Engineer: The target is an F5/8 type C domain-containing protein from the rotifer Brachionus calyciflorus, and the sequence here may be just one domain of it. The site poses a mixed problem: a greasy patch lies beside acidic loops, with lysines close by. A binder has to bury nonpolar surface and also answer charges of both signs. These are the starting sequences.
Target: MSDTPLAELDAIVSIAISNDENHPASNVIDGKDTTMWMTTGLLPQSLTISFPKVVEIKQILITSCKVRNLIIERSIKSHPTDFETCAEKSYKDENKKLQVGQYDLGKGVEARHLKFIISEAYDSFIAVQHIKCVFAKGSR
Starting binder, a 76-residue minibinder: QRRTPIELVAELKGSPERQAMRREVKATGTPAQIQRFVNASRDAAASRGPGESDAEFLQRLDDTYRRERDRIRAEQ

Here is the predicted structure of the unmutated complex.
Amino acid sequence: MSDTPLAELDAIVSIAISNDENHPASNVIDGKDTTMWMTTGLLPQSLTISFPKVVEIKQILITSCKVRNLIIERSIKSHPTDFETCAEKSYKDENKKLQVGQYDLGKGVEARHLKFIISEAYDSFIAVQHIKCVFAKGSR
Amino acid sequence: QRRTPIELVAELKGSPERQAMRREVKATGTPAQIQRFVNASRDAAASRGPGESDAEFLQRLDDTYRRERDRIRAEQ
């Protein structure tokens, strides 16, 4: 189910362009409302989530703040290379509210790695609370 | 009644007064001054003291923004 934290499914954040040491990118997969990833550098900012095996993903849900544009890429390679864009979303500025991005991937997308690229923002830095996945039946 | 850390960050970033300070700094600051303002605001948001209430945290972030904006004005 989509409520299981990705870290409990043995996913890891394998690459992040920048991290605040108190708010690292791995916080997005820990399932905790009390943690967040907070960016520390100039845009674009990205992180890569890697699974122990190729999975099939039907939907991705992201909770964030001040994101303007986010691109999702996937790779089925054993190493996080040869990424292909599989989704992109423009967000409105929610002012004082959190943004919930829902990415419907149609028939499903195979991935060993997912790369999340924040290409535009409404502020100098952004935060991400959760990245969650809904997997195709039998994929996990 | 405690809001999550990201909810507090969103409340601050959506504040019209804070956005006005950000716009002023971007309009009048050198690149170094702008980067210093951004770094100070991010560092303040990234570290919350033990026992610091939501109200105290938001006030400290506001104070940090004002202090850094005022510093840039003085450097003009």
What does the starting design offer this site?

Analyst: Three helices and their loops. On helix 1, the binder's Ile6 sits in the greasy patch, against the target's Met36, Leu98, Ala127 and Val128. On helix 2, the binder's Arg18 and Arg22 form salt bridges with the target's Asp123. On helix 3, Arg42 lies over the target's Met38, Thr40 and Phe125. The poses and the rankings alike are a model's predictions, and no experiment has checked them.

Engineer: Start with Asp43 to Asn on helix 3. The aspartate has no steady target contact. Does removing its charge matter?

Analyst: Hardly. Predicted affinity is about the same, so the starting design remains the best design so far. Asn43 has no steady contact either, which probably explains the flat result.

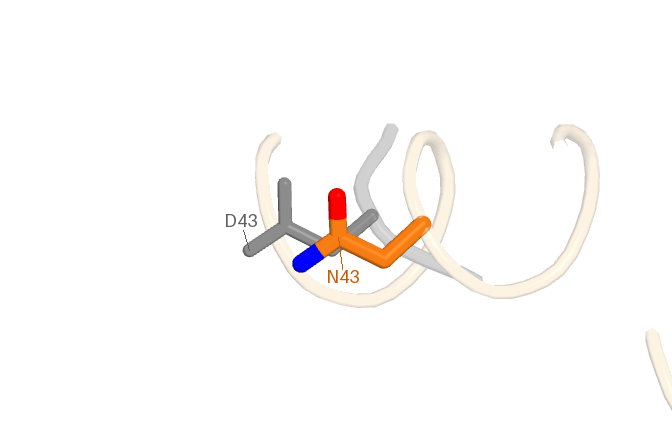
Close-up of the edit Asp43 to Asn, with the old side chain in gray and the new one in orange; target residues are blue in these views, but none is close enough here to be drawn. Dashes in these pictures mark polar contacts in a single prediction; only those that persist from model to model count as bonds in the text.

Engineer: Next, Arg42 to Lys, also on helix 3. The arginine packs against the target's Met38, Thr40 and Phe125. Lysine keeps the positive charge but has a different head group.

Analyst: This variant ranks lower, and the edit is dropped. The model gives no pose reliable enough to read contacts from, so the reason stays open.

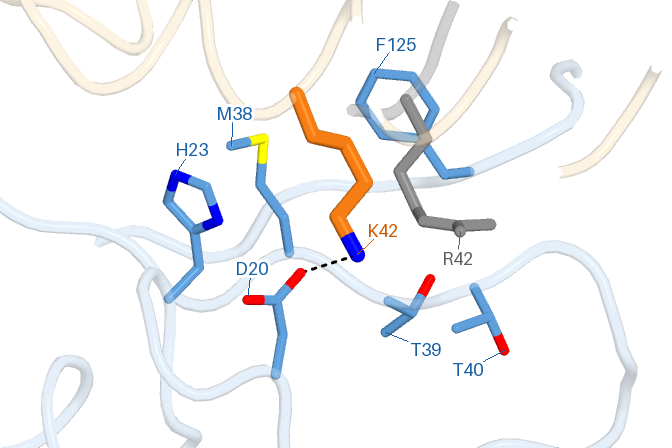
Close-up of the edit Arg42 to Lys, with the target's Asp20, His23, Met38, Thr39, Thr40 and Phe125.

Engineer: Now Lys13 to Met on helix 1. The lysine forms a salt bridge with the target's Asp123, its side chain hydrogen-bonds to the backbone of Phe125, and it also lies against Lys66.

Analyst: Predicted affinity increases, and Met13 is carried forward in the new best design so far. The methionine still packs on Lys66, Asp123 and Phe125, though the salt bridge and hydrogen bond are gone. A likely reason is that an uncharged, greasy side chain suits Phe125 and no longer sets a positive charge beside Lys66. Elsewhere, the binder's Glu11 now packs on the target's Lys96.

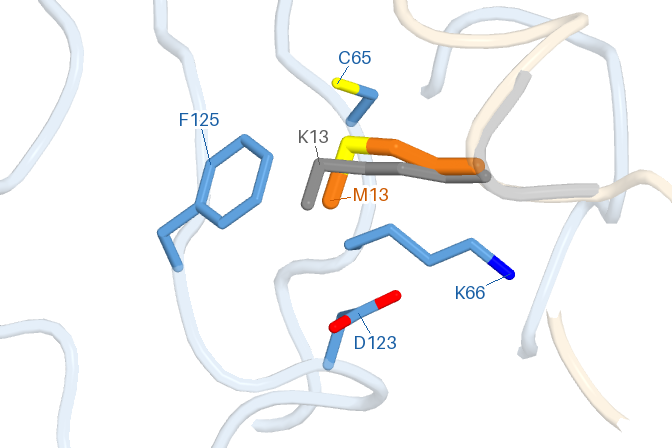
Close-up of the edit Lys13 to Met, with the target's Cys65, Lys66, Asp123 and Phe125.

Engineer: One position along is Gly14 to Arg. The glycine only grazes the target's Lys66, Asn95 and Lys96. Could a long side chain make more of that spot?

Analyst: By the model, this variant is far less likely to bind, so Gly14 stays. Arg14 packs on Asn95, but the whole pose shifts. Arg22 loses its packing on Asp123, and Gln19 loses its hydrogen bond there. New polar contacts appear elsewhere, including a salt bridge from the binder's Arg48 to the target's Asp20, without rescuing the ranking. Bringing a bulky positive charge close to lysines is a plausible cause.

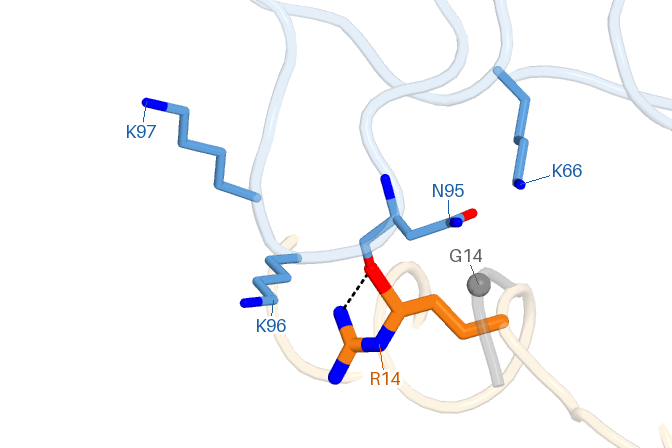
Close-up of the edit Gly14 to Arg, with the target's Lys66, Asn95, Lys96 and Lys97.

Engineer: Then Ile6 to Ala, at the greasy patch. The isoleucine packs on the target's Met36, Ser64, Leu98, Ala127, Val128 and Gln129.

Analyst: The modelled interaction gets weaker, and Ile6 is kept. Ala6 reaches only Met36, Leu98 and Gln129, and the pose shifts. Arg42 also loses its salt bridge with Asp20 and its packing on Met38. The smaller side chain probably leaves the patch poorly filled.

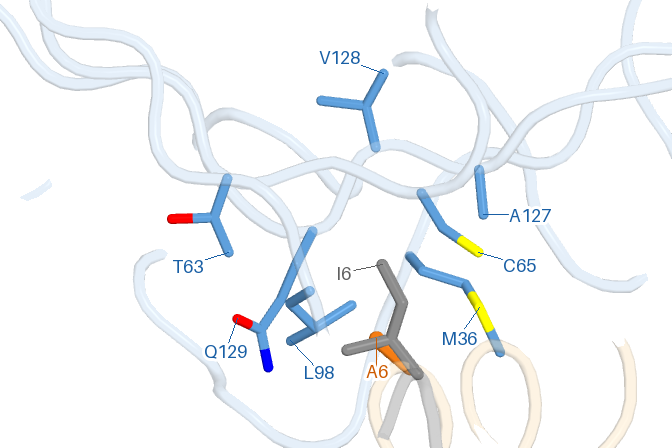
Close-up of the edit Ile6 to Ala, with the target's Met36, Thr63, Cys65, Leu98, Ala127, Val128 and Gln129.

Engineer: Next is Ser47 to Pro, in the loop after helix 3. The serine has no steady contact with the target.

Analyst: This variant ranks higher, and Pro47 joins Met13 in the best design so far. The proline packs on the target's Asn22. Ile6 now touches Cys65 as well, and the backbone of the binder's Ala45 hydrogen-bonds to His23, while Glu11 lets go of Lys96. Proline may help by adding nonpolar surface and stiffening the loop, though the contacts can't separate the two.

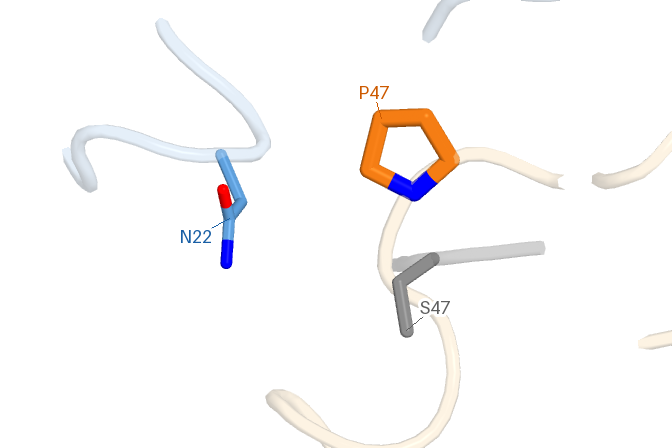
Close-up of the edit Ser47 to Pro, with the old binder laid onto the new pose and the target's Asn22.

Engineer: Beside it, consider Ala46 to Gly. The alanine makes only light contact with the target's Asn22 and His23.

Analyst: Predicted affinity is essentially unchanged, so Ala46 stays. Gly46 still brushes His23, and the binder's Val38 picks up packing on Phe125. So little side chain is lost, from a spot with so little contact, that a level result seems reasonable.

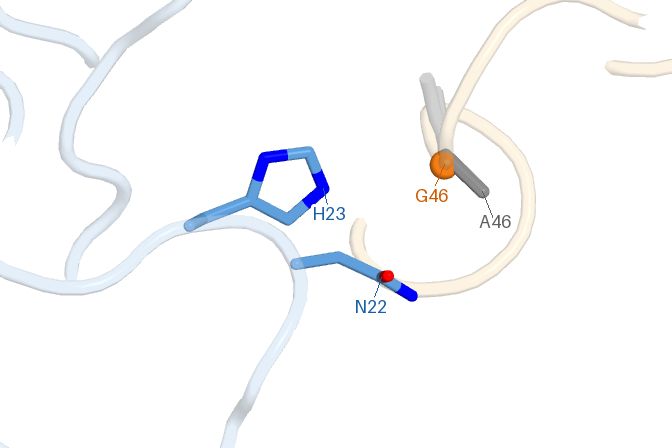
Close-up of the edit Ala46 to Gly, with the target's Asn22 and His23.

Engineer: What about Ala45 to Asn, at the end of helix 3? The alanine packs on the target's Met38, and its backbone hydrogen-bonds to His23.

Analyst: Predicted affinity decreases, and the edit is not kept. Both of those contacts survive, but Pro47 loses its packing on Asn22. Placing a polar side chain against Met38 may be part of the cost.

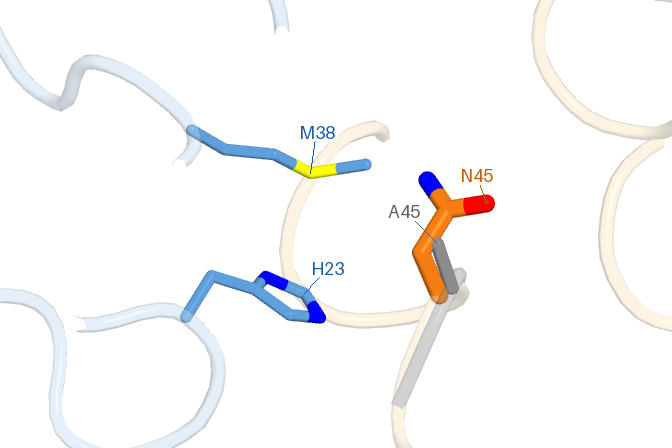
Close-up of the edit Ala45 to Asn, with the target's His23 and Met38.

Engineer: And Ala45 to Arg, at the same spot, with the same alanine contacts at stake?

Analyst: This one also ranks lower, so Ala45 remains. The new side chain makes plenty of contacts: it hydrogen-bonds to Ser124 and to the backbone of Thr40, Gly41 and Ser124, and it packs on Phe125. Yet the pose shifts, and Arg42 loses its packing on Met38 and Thr40. Arginine is probably too large for a place that alanine fits.

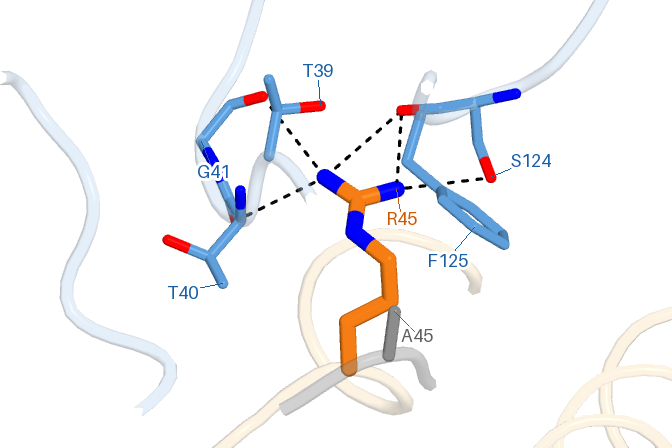
Close-up of the edit Ala45 to Arg, with the old binder laid onto the new pose and the target's Thr39, Thr40, Gly41, Ser124 and Phe125.

Engineer: Back at the start of helix 1, there is Pro5 to Arg. The proline packs on the target's Thr34.

Analyst: The modelled interaction gets much weaker, and Pro5 is retained. Arg5 packs on Met36 instead. Ile6 loses Cys65, Ala45 loses its backbone hydrogen bond to His23, and Pro47 loses Asn22. One likely factor is that a large, charged side chain is a poor partner for greasy Met36.

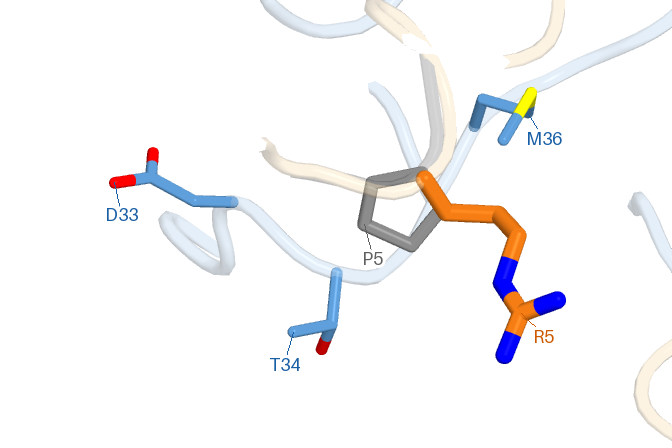
Close-up of the edit Pro5 to Arg, with the target's Asp33, Thr34 and Met36.

Engineer: Arg42 to Lys deserves another look, now that Met13 and Pro47 are in place. The arginine still packs on the target's Met38, Thr40 and Phe125.

Analyst: This time the variant ranks level with the best design so far, which stays as it is. Lys42 forms a salt bridge with Asp20 and packs on Met38 and Phe125, but Thr40 is no longer covered, and Val38 loses Ser124. The retained positive charge may offset the lost packing. The same edit ranked lower in the starting design, so its effect seems to depend on the background.

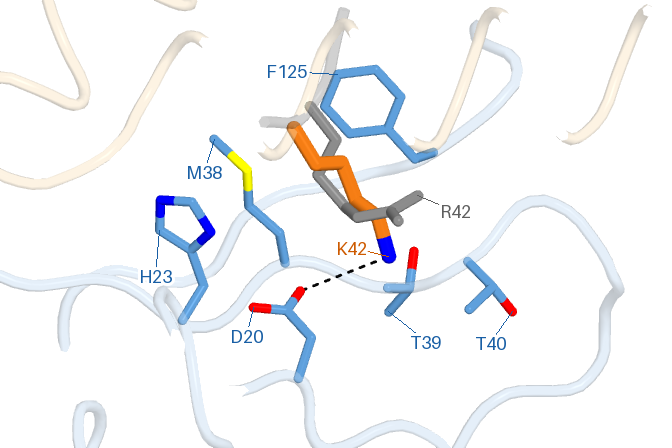
Close-up of the edit Arg42 to Lys in the newer background, with the target's Asp20, His23, Met38, Thr39, Thr40 and Phe125.

Engineer: On helix 2, try Arg18 to Ile. The arginine forms a salt bridge with the target's Asp123.

Analyst: By the model, this variant is less likely to bind, and Arg18 stays. Ile18 finds no steady contact, and neighbouring Gln19 loses its hydrogen bond to Asp123. The simplest inference is that a greasy side chain can't answer the aspartate's charge.

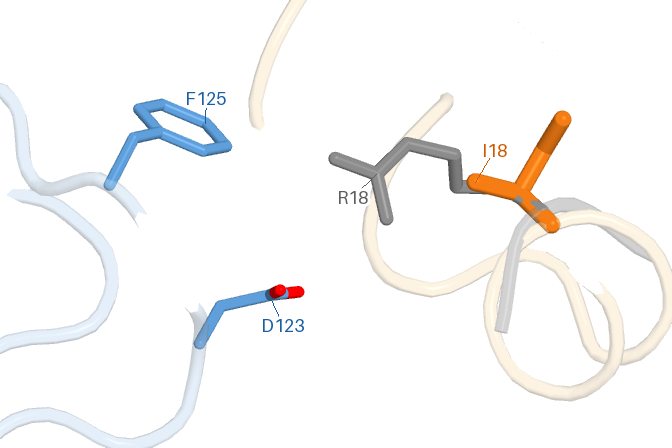
Close-up of the edit Arg18 to Ile, with the target's Asp123 and Phe125.

Engineer: Gln35 to Arg is next, on helix 3. The glutamine just reaches the target's Thr40.

Analyst: The ranking barely moves, and Gln35 is kept. Arg35 has no steady contact, so little was there to lose and nothing replaces it.

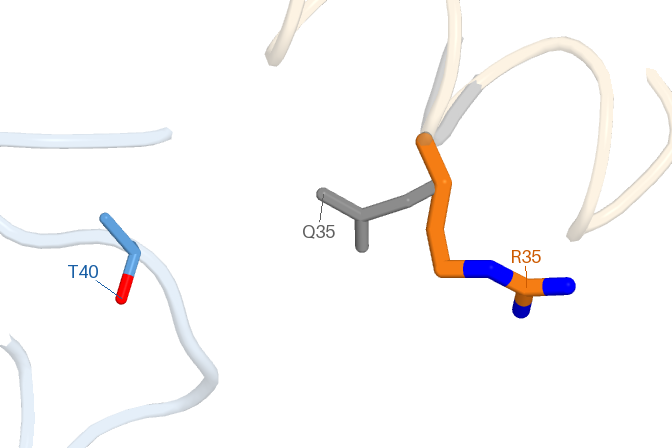
Close-up of the edit Gln35 to Arg, with the target's Thr40.

Engineer: In the loop before helix 1, take Thr4 to Ser. The threonine packs on the target's Asp33.

Analyst: Predicted affinity holds steady, and Thr4 remains. Ser4 makes only slight contact with Asp33 and Gln129. The two side chains are similar, both small and both carrying a hydroxyl, which fits the result.

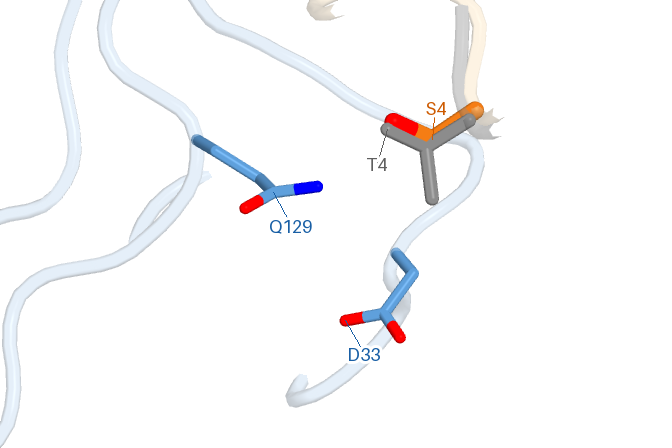
Close-up of the edit Thr4 to Ser, with the target's Asp33 and Gln129.

Engineer: Gln35 again, this time to Leu. Does a greasy side chain do better near Thr40?

Analyst: No, predicted affinity is far lower, and Gln35 stays. Leu35 itself touches Thr40 and Gly41 only lightly. Ile6 loses Cys65, and Arg42 trades Phe125 for Asp20. Those changes look too modest to explain so large a drop.

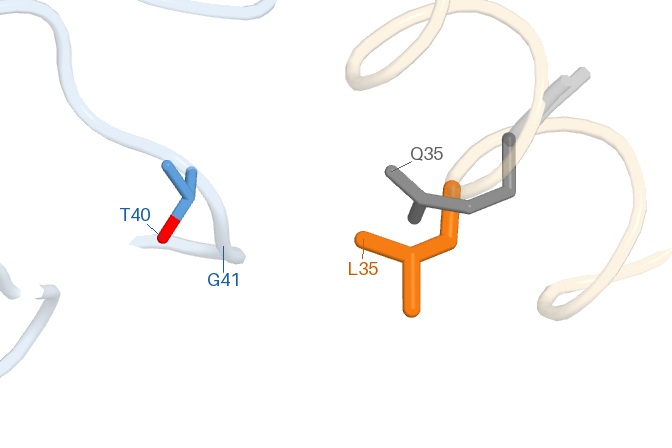
Close-up of the edit Gln35 to Leu, with the target's Thr40 and Gly41.

Engineer: Next is Arg42 to Gln, which removes the charge from the side chain over Met38, Thr40 and Phe125.

Analyst: The modelled interaction gets weaker, so Arg42 holds its place. Gln42 still packs on Met38 and Phe125, and its side chain hydrogen-bonds to the backbone of Thr39. Losing a positive charge near Asp20 may be what hurts, since lysine, which keeps that charge, ranks level in this same background.

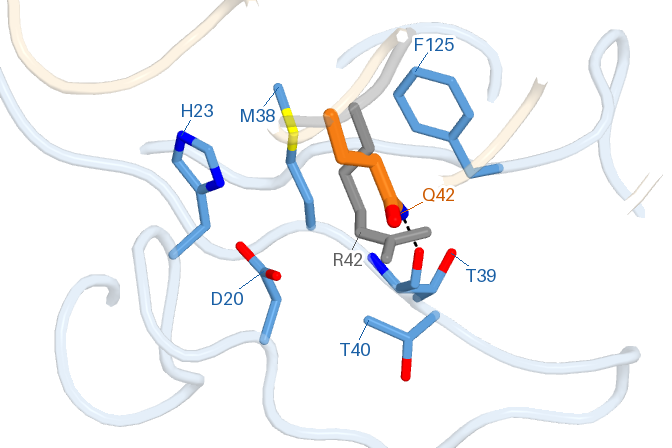
Close-up of the edit Arg42 to Gln, with the target's Asp20, His23, Met38, Thr39, Thr40 and Phe125.

Engineer: Then Arg22 to Phe on helix 2. The arginine packs on the target's Asp123 and forms a salt bridge with it.

Analyst: This variant ranks far lower, and the edit is rejected. Phe22 packs on Asp123 and Ser124, but the salt bridge is gone. An aromatic ring probably makes a poor substitute for a positive charge beside an aspartate.

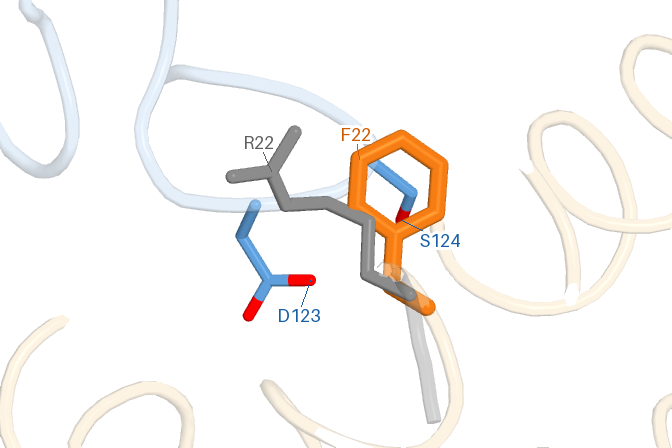
Close-up of the edit Arg22 to Phe, with the old binder laid onto the new pose and the target's Asp123 and Ser124.

Engineer: Finally, Thr4 to Pro, where the threonine packs on the target's Asp33.

Analyst: Predicted affinity is higher, and Pro4 is carried forward. It still packs on Asp33, while Arg22 gains a hydrogen bond to Ser124 and Ile6 loses Cys65. Proline's rigidity may steady the loop, but the contacts alone don't prove it.

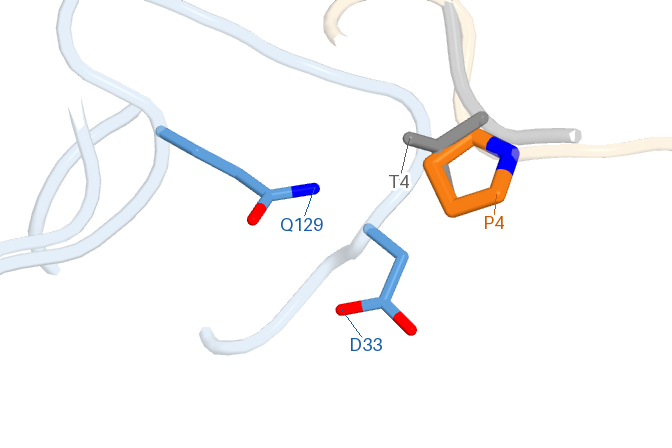
Close-up of the edit Thr4 to Pro, with the target's Asp33 and Gln129.

Engineer: Which design comes out on top overall?

Analyst: The last one, which combines Lys13 to Met, Ser47 to Pro and Thr4 to Pro. It ranks far above the starting design, and the model is confident in its predicted interface.
Final binder: QRRPPIELVAELMGSPERQAMRREVKATGTPAQIQRFVNASRDAAAPRGPGESDAEFLQRLDDTYRRERDRIRAEQ

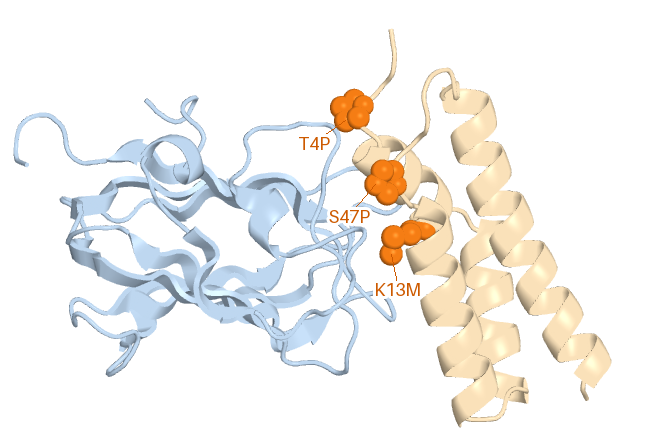
The whole final complex, with the target in pale blue, the binder in pale orange, and the side chains that differ from the start as orange spheres.

Engineer: So what does this target want from a binder?

Analyst: The predictions favor a greasy side chain of real size at position 6, to fill the patch around Met36, Leu98, Ala127 and Val128; alanine falls short. They favor methionine over lysine at 13, beside Lys66 and Phe125. Arginines at 18 and 22 should stay to answer Asp123, because neither greasy replacement makes up for the lost charge. At 42, arginine is the safest choice: glutamine ranks lower, and lysine ranks lower or level depending on the background.

Proline is favored at 4, 5 and 47, though it was compared only with threonine and serine at 4, arginine at 5, and serine at 47. Small residues suit the tight places: glycine rather than arginine at 14, and alanine rather than asparagine or arginine at 45. Position 46 tolerates alanine or glycine, and 43 tolerates aspartate or asparagine.

What to avoid, by these predictions, is bulk or positive charge near the lysines at 14, a charged side chain at 5, and leucine at 35, where the penalty is large but unexplained. The broader lesson is that new contacts don't guarantee a better design. Arginine at 45 gains several and still ranks lower, perhaps because the pose shifts and established contacts are lost.